Researcher: The target is a Rhabditida protein containing DB, a domain of unknown function, and this may be just one domain of it: MKCCKERNVDVKCESRCNFDILSRRVLMAMFIGSDPCPQNHGRDLMLCAAQKLDHTACCKLKGVSRTAAGEKCLGFCRMTVDNRFQIDLSMLPCWAVLNDIKDCFKEEIILKVS

The starting binder is a nanobody, numbered sequentially along its chain: QVQLVESGGGSVQAGGSLRLSCAASGVISILNFMGWFRQAPGKQREFVAAINLSDGILYYADSVKGRFTITRDNAKNTMYLQMDSLKPEDTAVYYCNAIRVQEYGFPRFYWGQGTQVTVSS

Structure prediction before any mutation:
């Protein structure tokens, strides 16, 4: 993916530039540091998956704030280059809405390539 | 450096209880959360419980709510996990963890060596 190359992600991270491969399991492994992709590229990969865009409107429509973490989960939807989103353990409930967030990313990509 | 040492694992019959301990040492003032993850054979490591060290707010995985209780002894820099009403599904290696929230992106994780918990039916 061109975005990942522009951000100089490690070669072990290149496969994760495909959000179909960037699953809940892979993201959790990256989060806890057990994935071969160095953890410090996690933000770069999420930025690229979101196409550096703010998907908050779509995420709200899909009910991303419905978890115990509430509106904290919308931070994953606002992956712009100027967003300094800090991730911690209070956001673990957001994994329950990960597919909804990814669907918002996918909808934007489908529109651009069609 | 942060070092985490777990203890208290073992074998127990279903319905029984165990108490895990995690002692933290080193530069612990940088830590924002302490907690527990677990990993069963063939499964990915999963969240169990955590405490936010600044405000004391507790977090539990849905699968353990009402059965497990996380507490902390600030004077000893020791965290505990009281596990009651244990089920065979709770069988796993339990890892103490701590995190430092970073300026942006994913937090830095620190891990203990793990302690085995086995629950027999």
């Amino acid at each position: 993916m061109k975005c990942c190359k522009e951000r100089n992600v490690d070669v072990k991270c290149e496969s994760r530039c495909n959000f179909d491969i960037l699953s809940r399991r892979v993201l959790m492994a990256m989060f806890i540091g057990s994935d071969p992709c160095p953890q410090n590229h996690g933000r770069d990969l999420m930025l690229c998956a979101a196409q550096k865009l703010d998907h908050t409107a779509c995420c709200k429509l899909k009910g991303v704030s419905r978890t115990a973490a509430g509106e904290k989960c919308l931070g994953f939807c606002r992956m712009t280059v100027d967003n300094r989103f800090q991730i911690d353990l209070s956001m673990l409930p957001c994994w329950a809405v990960l597919n909804d967030i990814k669907d918002c990313f996918k909808e934007e990509i489908i529109l651009k390539v069609s | 450096q942060v070092q985490l040492v777990e203890s208290g694992g073992g074998s127990v019959q279903a319905g029984g209880s165990l108490r895990l301990s995690c002692a933290a040492s080193g530069v612990i003032s940088i830590l924002n959360f302490m907690g527990w993850f677990r990993q069963a054979p063939g499964k990915q490591r999963e969240f169990v419980a955590a405490i936010n060290l600044s405000d004391g707010i507790l977090y539990y995985a849905d699968s353990v709510k009402g059965r497990f209780t996380i507490t902390r002894d600030n004077a000893k820099n020791t965290m505990y996990l009281q596990m009651d009403s244990l089920k065979p599904e709770d069988t796993a290696v339990y890892y103490c963890n701590a995190i430092r929230v970073q300026e942006y992106g994913f937090p830095r994780f620190y891990w203990g060596q793990g302690t085995q918990v086995t629950v027999s039916s």

Modeller: Every structure and outcome here is a computed prediction rather than a measurement.

Researcher: The first design is Y59I/E103L/G105W/F106L. In the binder, Tyr59 touches target Ser90, the backbones of Glu103 and Gly105 hydrogen-bond to target Gln86 and Phe85/Ile87 respectively, and Phe106 rests against target Met30, Phe31, Gln39, Gly42 and Ile87. How does it fare?

Modeller: Far worse, by prediction, with no reliable pose. Tryptophan may crowd the CDR3 loop, or leucine underfill the phenylalanine's site, but the mutations can't be judged separately. The starting binder remains our template, the best design so far.

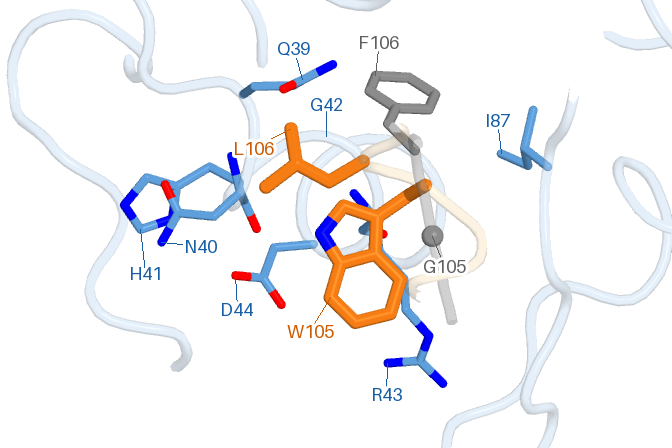
G105W and F106L overlaid on the template's pose near target Gln39, Gly42 and Ile87, with old side chains gray, new ones orange and target residues blue. Throughout, dashed lines are the polar contacts of just the one model drawn; the text goes by what most predictions agree on, which may be fewer bonds.

Researcher: Consider P107G. This CDR3 proline contacts target Phe31 and Ile87, and its backbone bonds to target Gln39. Does predicted binding rise, fall or hold?

Modeller: It falls sharply, and the binder can't be placed with confidence. Glycine probably sacrifices both the ring's nonpolar contact and its restraint on the loop.

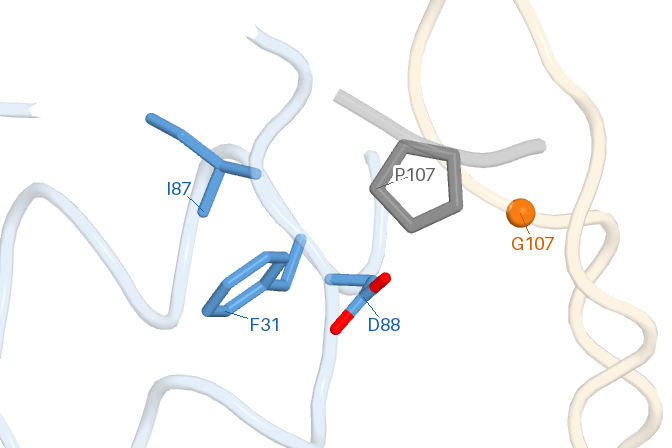
P107G beside target Phe31 and Ile87.

Researcher: Ala50, in CDR2, grazes target Leu89. Does A50V help or harm?

Modeller: It harms predicted binding and leaves the pose uncertain. There may be too little room for a branched side chain.

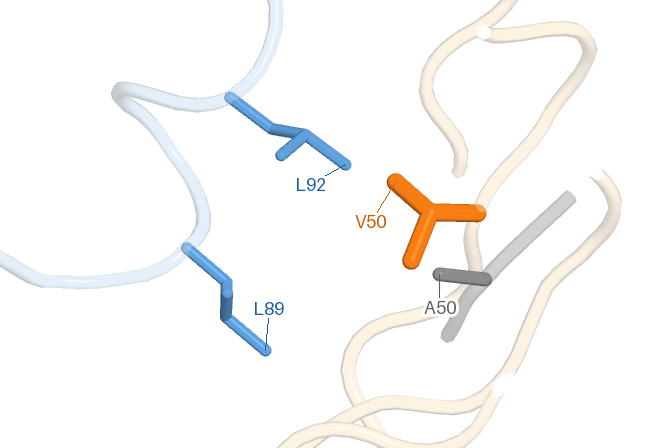
A50V near target Leu89 and Leu92.

Researcher: How does E103R compare with the template? Glu103 bonds to target Gln86 through its backbone.

Modeller: It is predicted to fare worse, without a dependable pose. Arginine could make the same backbone bond, so that contact doesn't explain it. A positive charge may be unwelcome near target Arg43 and Arg84.

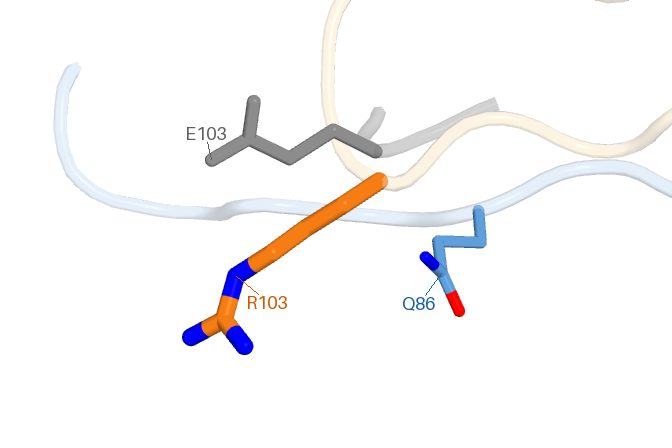
E103R overlaid on the template's pose by target Gln86.

Researcher: Take Y59L, replacing the CDR2 tyrosine that touches target Ser90. Does it raise, lower or preserve binding?

Modeller: It raises predicted binding and becomes the template. Leu59 meets target Leu89, and binder Phe106 gains contact with target Met46. Pairing leucine with leucine plausibly buries nonpolar surface better.

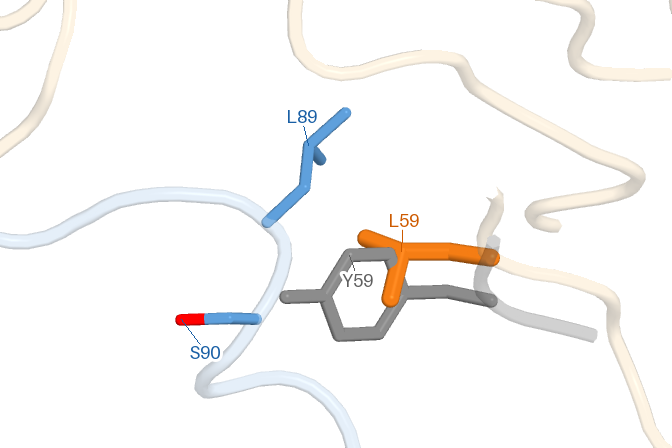
Y59L beside target Leu89 and Ser90.

Researcher: With Leu59 in place, Ala50 still just brushes target Leu89. Is A50V a help or a harm here?

Modeller: A large predicted harm, with no trustworthy pose. The space apparently still doesn't suit valine.

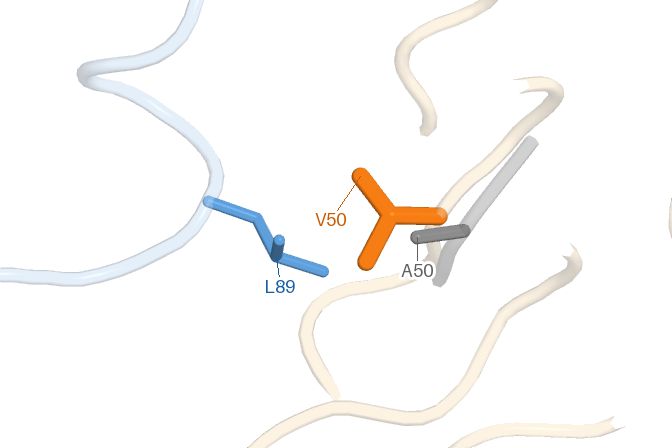
A50V overlaid on the template's pose by target Leu89.

Researcher: Tyr104, in CDR3, lies against target Arg43 and Arg84. How does Y104S fare?

Modeller: Much worse in the prediction, which finds no settled pose. Aromatic rings pack well against arginine, and this template may depend on that support.

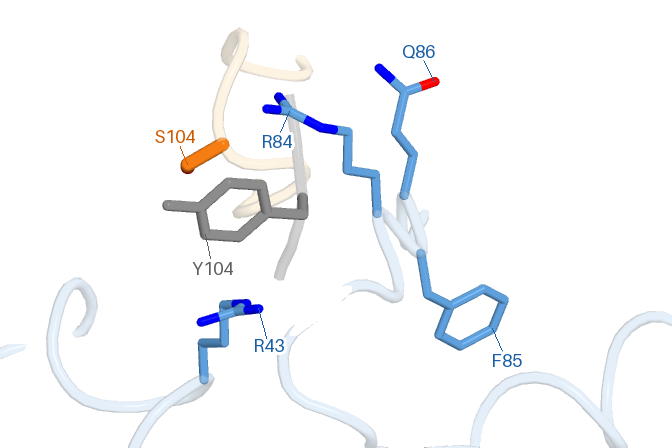
Y104S overlaid on the template's pose near target Arg43 and Arg84.

Researcher: Consider Y104D/F106D/P107S/R108K. Tyr104 meets those arginines, Phe106 and Pro107 share target Phe31 and Ile87, and Arg108 skims target Gln39. What happens to binding?

Modeller: It is predicted to drop steeply, with no clear pose. Burying aspartate in Phe106's largely nonpolar site should be costly, though any of these mutations could contribute.

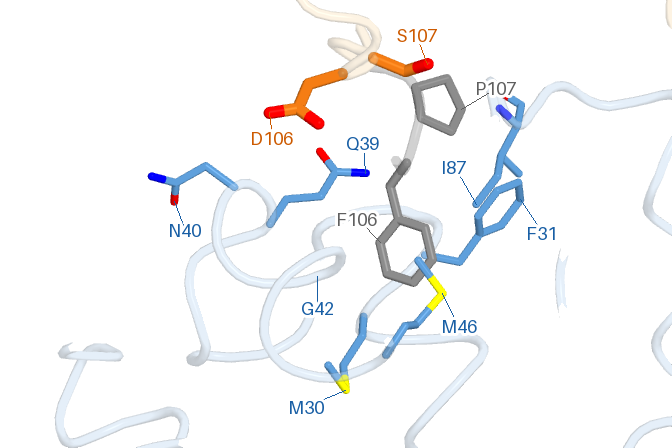
F106D and P107S overlaid on the template's pose near target Met30, Phe31 and Ile87.

Researcher: Does I57T/Y104S/G105I/F109W help or harm? Ile57 has no lasting contact, Tyr104 meets the arginines, Gly105 makes backbone bonds to target Phe85 and Ile87, and Phe109 touches target Phe31, Ile32 and Leu89.

Modeller: It helps greatly, by prediction, and becomes the template. Ile105 keeps the backbone bond to Ile87 and packs against target Gly42, Arg43, Met46, Phe85 and Ile87. Trp109 retains the phenylalanine's contacts and adds a hydrogen bond to the Phe31 backbone. Ser104 only grazes target Gln86, and Thr57 makes no steady contact. Binder Phe106 gains target Leu27, while framework Gln44 and Arg45 lose contacts.

Since Y104S alone fares badly, the other mutations seem to compensate. Ile105 filling a hollow and Trp109 supplying a hydrogen bond are plausible reasons, but neither is isolated.

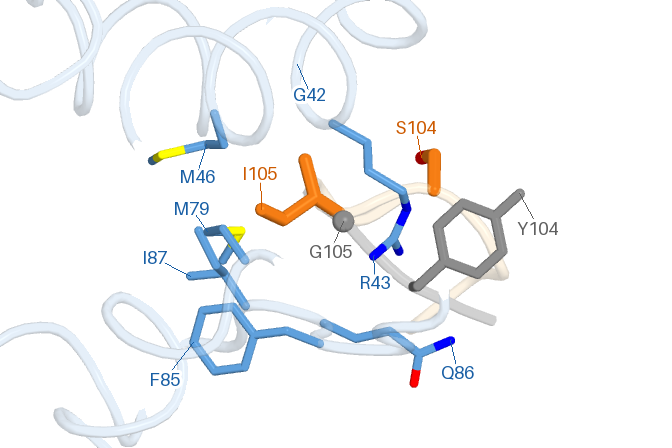
G105I and Y104S near target Arg43, Met46, Phe85 and Ile87.

Researcher: How does A50G fare, given alanine's faint contact with target Leu89?

Modeller: Far worse, as modelled, and the pose is uncertain. So slight a contact hardly explains it, but glycine may loosen the strand or leave a cavity.

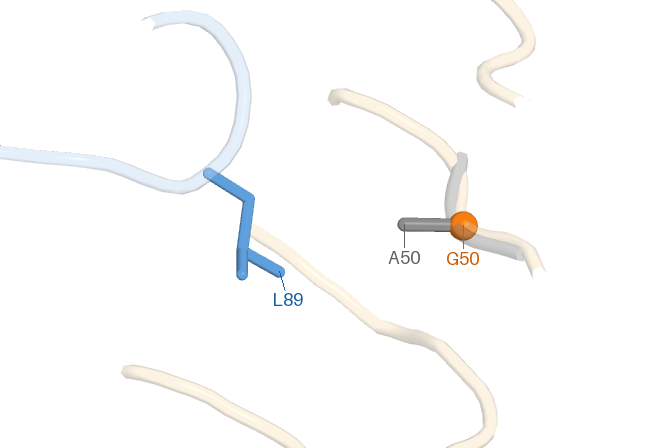
A50G overlaid on the template's pose by target Leu89.

Researcher: Asn97, at the base of CDR3, also just reaches target Leu89. Does N97Y raise, lower or preserve binding?

Modeller: It lowers predicted binding greatly. Tyr97 does pack against Leu89, but binder Phe37 trades Leu89 for target Ile32, and binder Leu59 and Ile99 lose target Ser90 and Asp88 respectively. The ring seems to displace its neighbours' contacts.

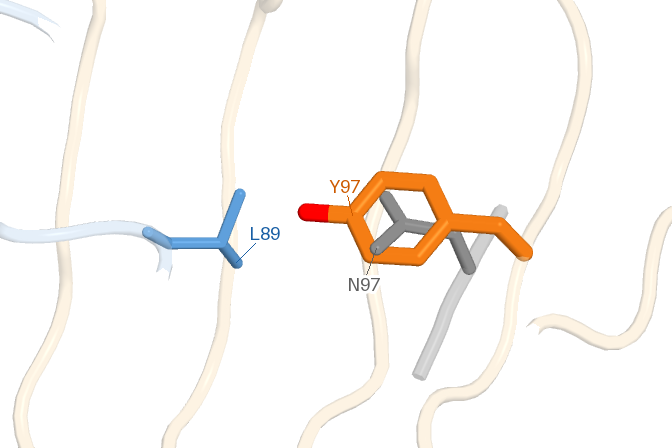
N97Y beside target Leu89.

Researcher: Phe106 sits among target Leu27, Met30, Phe31, Gln39, Gly42 and Ile87. Tell me plainly whether F106Y helps or harms.

Modeller: It harms predicted binding severely, leaving no reliable pose. The only addition is a hydroxyl, which suggests a snug site with no room or bonding partner for it.

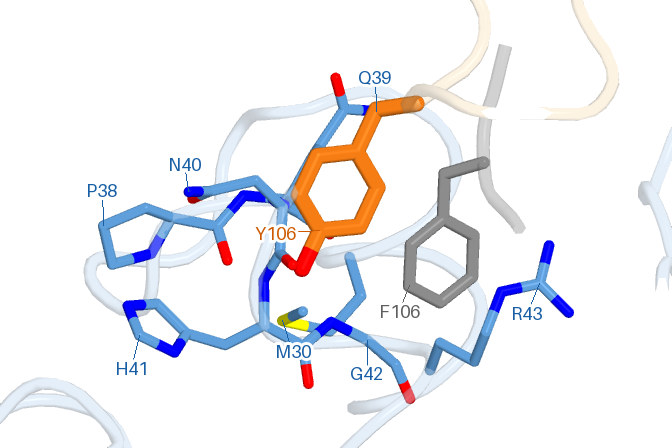
F106Y overlaid on the template's pose near target Met30, Gln39 and Gly42.

Researcher: How does I99S compare? This CDR3 isoleucine contacts target Asp88 and Leu89.

Modeller: It is predicted to fare better and becomes the template. Ser99 has no steady target contact, and binder Leu59 and Val101 lose target Ser90 and Gln86 respectively. However, framework Phe37 and Arg45 gain target Ile32, and Gln44 regains its bond to the backbone of target Arg25. A small residue may let the framework settle closer.

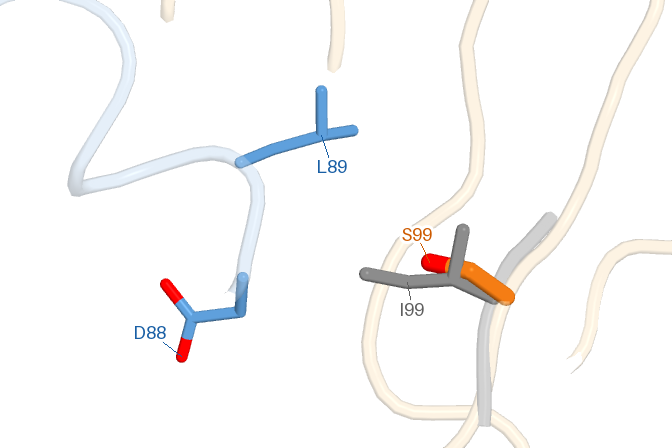
I99S near target Asp88 and Leu89.

Researcher: Consider F33Y, in CDR1, where phenylalanine rests on target Asp88 and Leu89. Does binding rise, fall or hold?

Modeller: Predicted binding holds about level, so the template keeps Phe33. Tyrosine makes the same contacts, and its hydroxyl presumably finds room without adding anything.

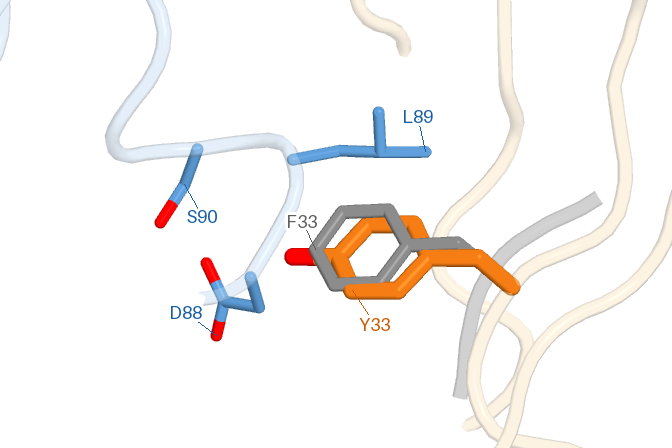
F33Y beside target Asp88, Leu89 and Ser90.

Researcher: Ser99 makes no steady contact. Does S99K help or harm?

Modeller: It does large predicted harm. Lysine finds no lasting partner either. Binder Phe33 loses target Asp88, and binder Gln102 and Ser104 lose their hydrogen bonds to target Gln39, although Gln102 gains one to the backbone of target Ile87. The long, charged side chain probably shifts the loop.

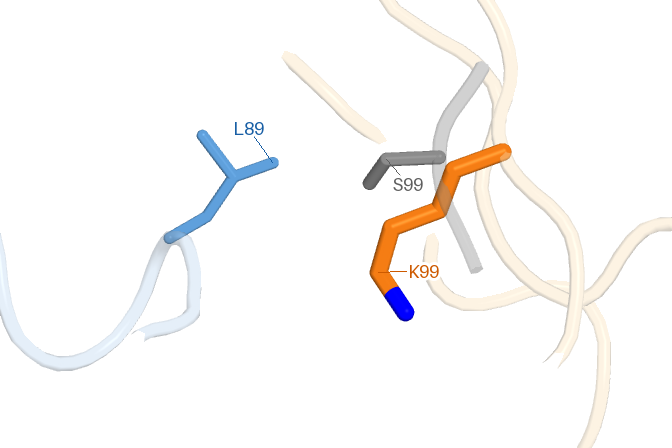
S99K near target Leu89.

Researcher: How does A50P fare, replacing the alanine at the edge of target Leu89?

Modeller: Far worse, by prediction. Pro50 packs against Leu89, but binder Phe47 and Leu59 lose it, with Leu59 moving to target Pro93, and binder Phe37 loses target Ile32. Together with valine and glycine, this suggests that alanine best fits the space and the backbone.

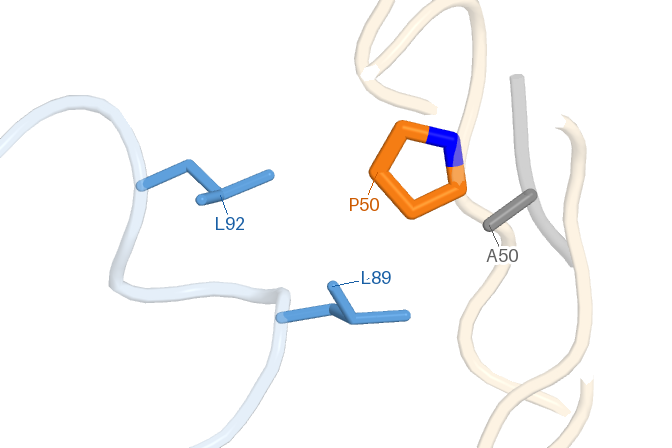
A50P near target Leu89 and Leu92.

Researcher: Consider I30S/V101P/I105G/W109T. Ile30 has no steady contact, Val101 grazes target Gln86, Ile105 nestles among target Met46, Met79, Phe85 and Ile87, and Trp109 meets target Phe31, Ile32 and Leu89. What happens to binding?

Modeller: It falls sharply in the prediction. Ser30 and Pro101 change little in their own contacts. Gly105 merely skims the surface and loses the backbone bond to Ile87, while Thr109 hydrogen-bonds to target Gln39 and the Ile32 backbone. New polar bonds apparently don't replace the lost packing, though no single mutation can be blamed.

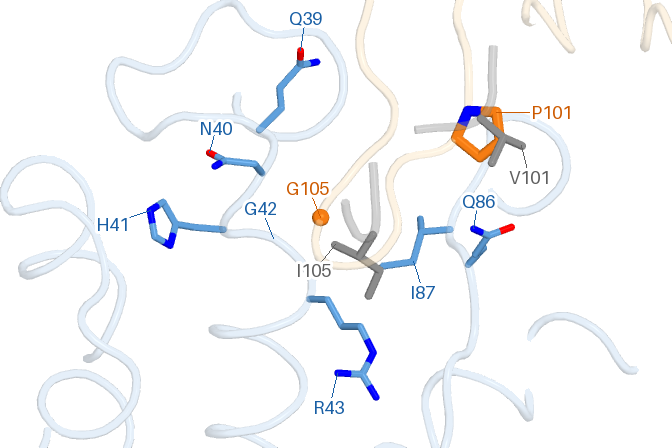
I105G and V101P near target Gly42, Arg43, Gln86 and Ile87.

Researcher: Does F33G/I105V/F106L/P107D help or harm? Phe33 covers target Asp88 and Leu89, Ile105 and Phe106 share target Gly42 and Ile87, and Pro107 touches target Phe31 and bonds to Gln39.

Modeller: It harms predicted binding greatly, and no convincing pose emerges. Trimming nonpolar side chains while adding a charge near Phe31 probably weakens several anchors together.

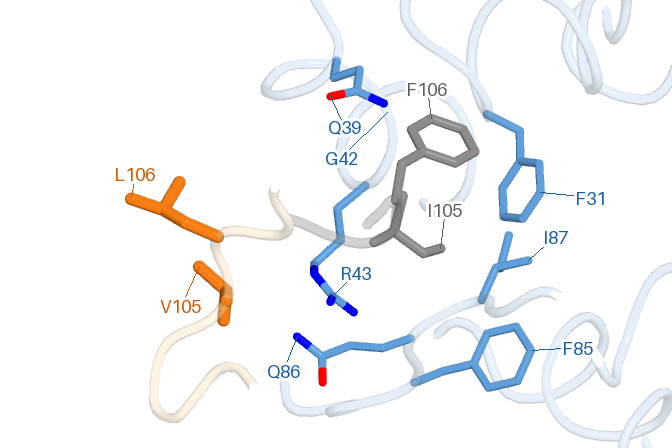
I105V and F106L overlaid on the template's pose near target Phe31, Phe85 and Ile87.

Researcher: How does F33Y/S99D/V101Q/P107Y fare? Phe33 meets target Asp88 and Leu89, Ser99 has no steady partner, Val101 brushes target Gln86, and Pro107 contacts target Phe31 and Gln39.

Modeller: Much worse, as predicted, with no dependable pose. F33Y alone is about neutral, so suspicion falls on the others. Asp99 might repel target Asp88, and Tyr107 might distort the loop.

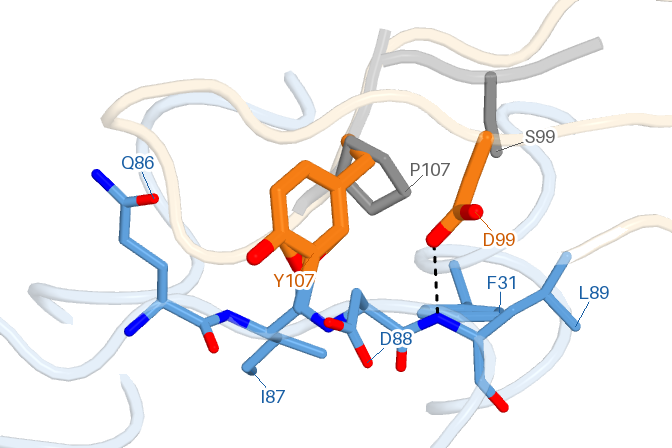
P107Y and S99D overlaid on the template's pose near target Phe31, Asp88 and Leu89.

Researcher: Which design is best overall?

Modeller: The one carrying I57T/Y59L/I99S/Y104S/G105I/F109W, which has a confidently modelled interface and is predicted to bind far better than the start: QVQLVESGGGSVQAGGSLRLSCAASGVISILNFMGWFRQAPGKQREFVAAINLSDGTLLYADSVKGRFTITRDNAKNTMYLQMDSLKPEDTAVYYCNASRVQESIFPRWYWGQGTQVTVSS

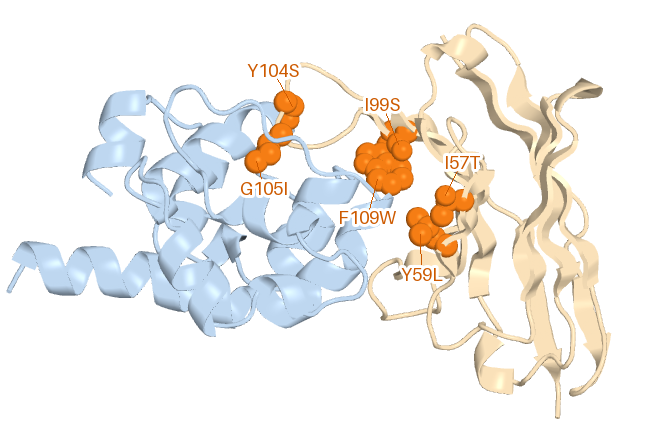
The final complex, with the target pale blue, the binder pale orange and side chains that differ from the start as orange spheres.

Researcher: What does this target want from a binder?

Modeller: The predictions favor a closely fitted, largely nonpolar CDR3. Ile105 occupies the hollow by target Met46, Met79, Phe85 and Ile87, Phe106 lies against target Leu27, Met30 and Phe31, Pro107 rests on Phe31, and Trp109 combines packing with a bond to that residue's backbone. Support for Ile105 and Trp109 comes only from combined mutations. Polar Gln102 and Ser104 add hydrogen bonds to target Gln39 and Gln86.

Around target Leu89 and Ile32, the predictions favor an aromatic residue at binder position 33, leucine at 59 and alanine at 50, backed by framework Phe37, Phe47 and Trp111. A small serine suits position 99.

They argue against a bulky ring at 97, lysine at 99, arginine at 103, a hydroxyl on Phe106, glycine at 107, and removing Tyr104 without compensating changes. Above all, they disfavor gaining one contact at the cost of the packing around it.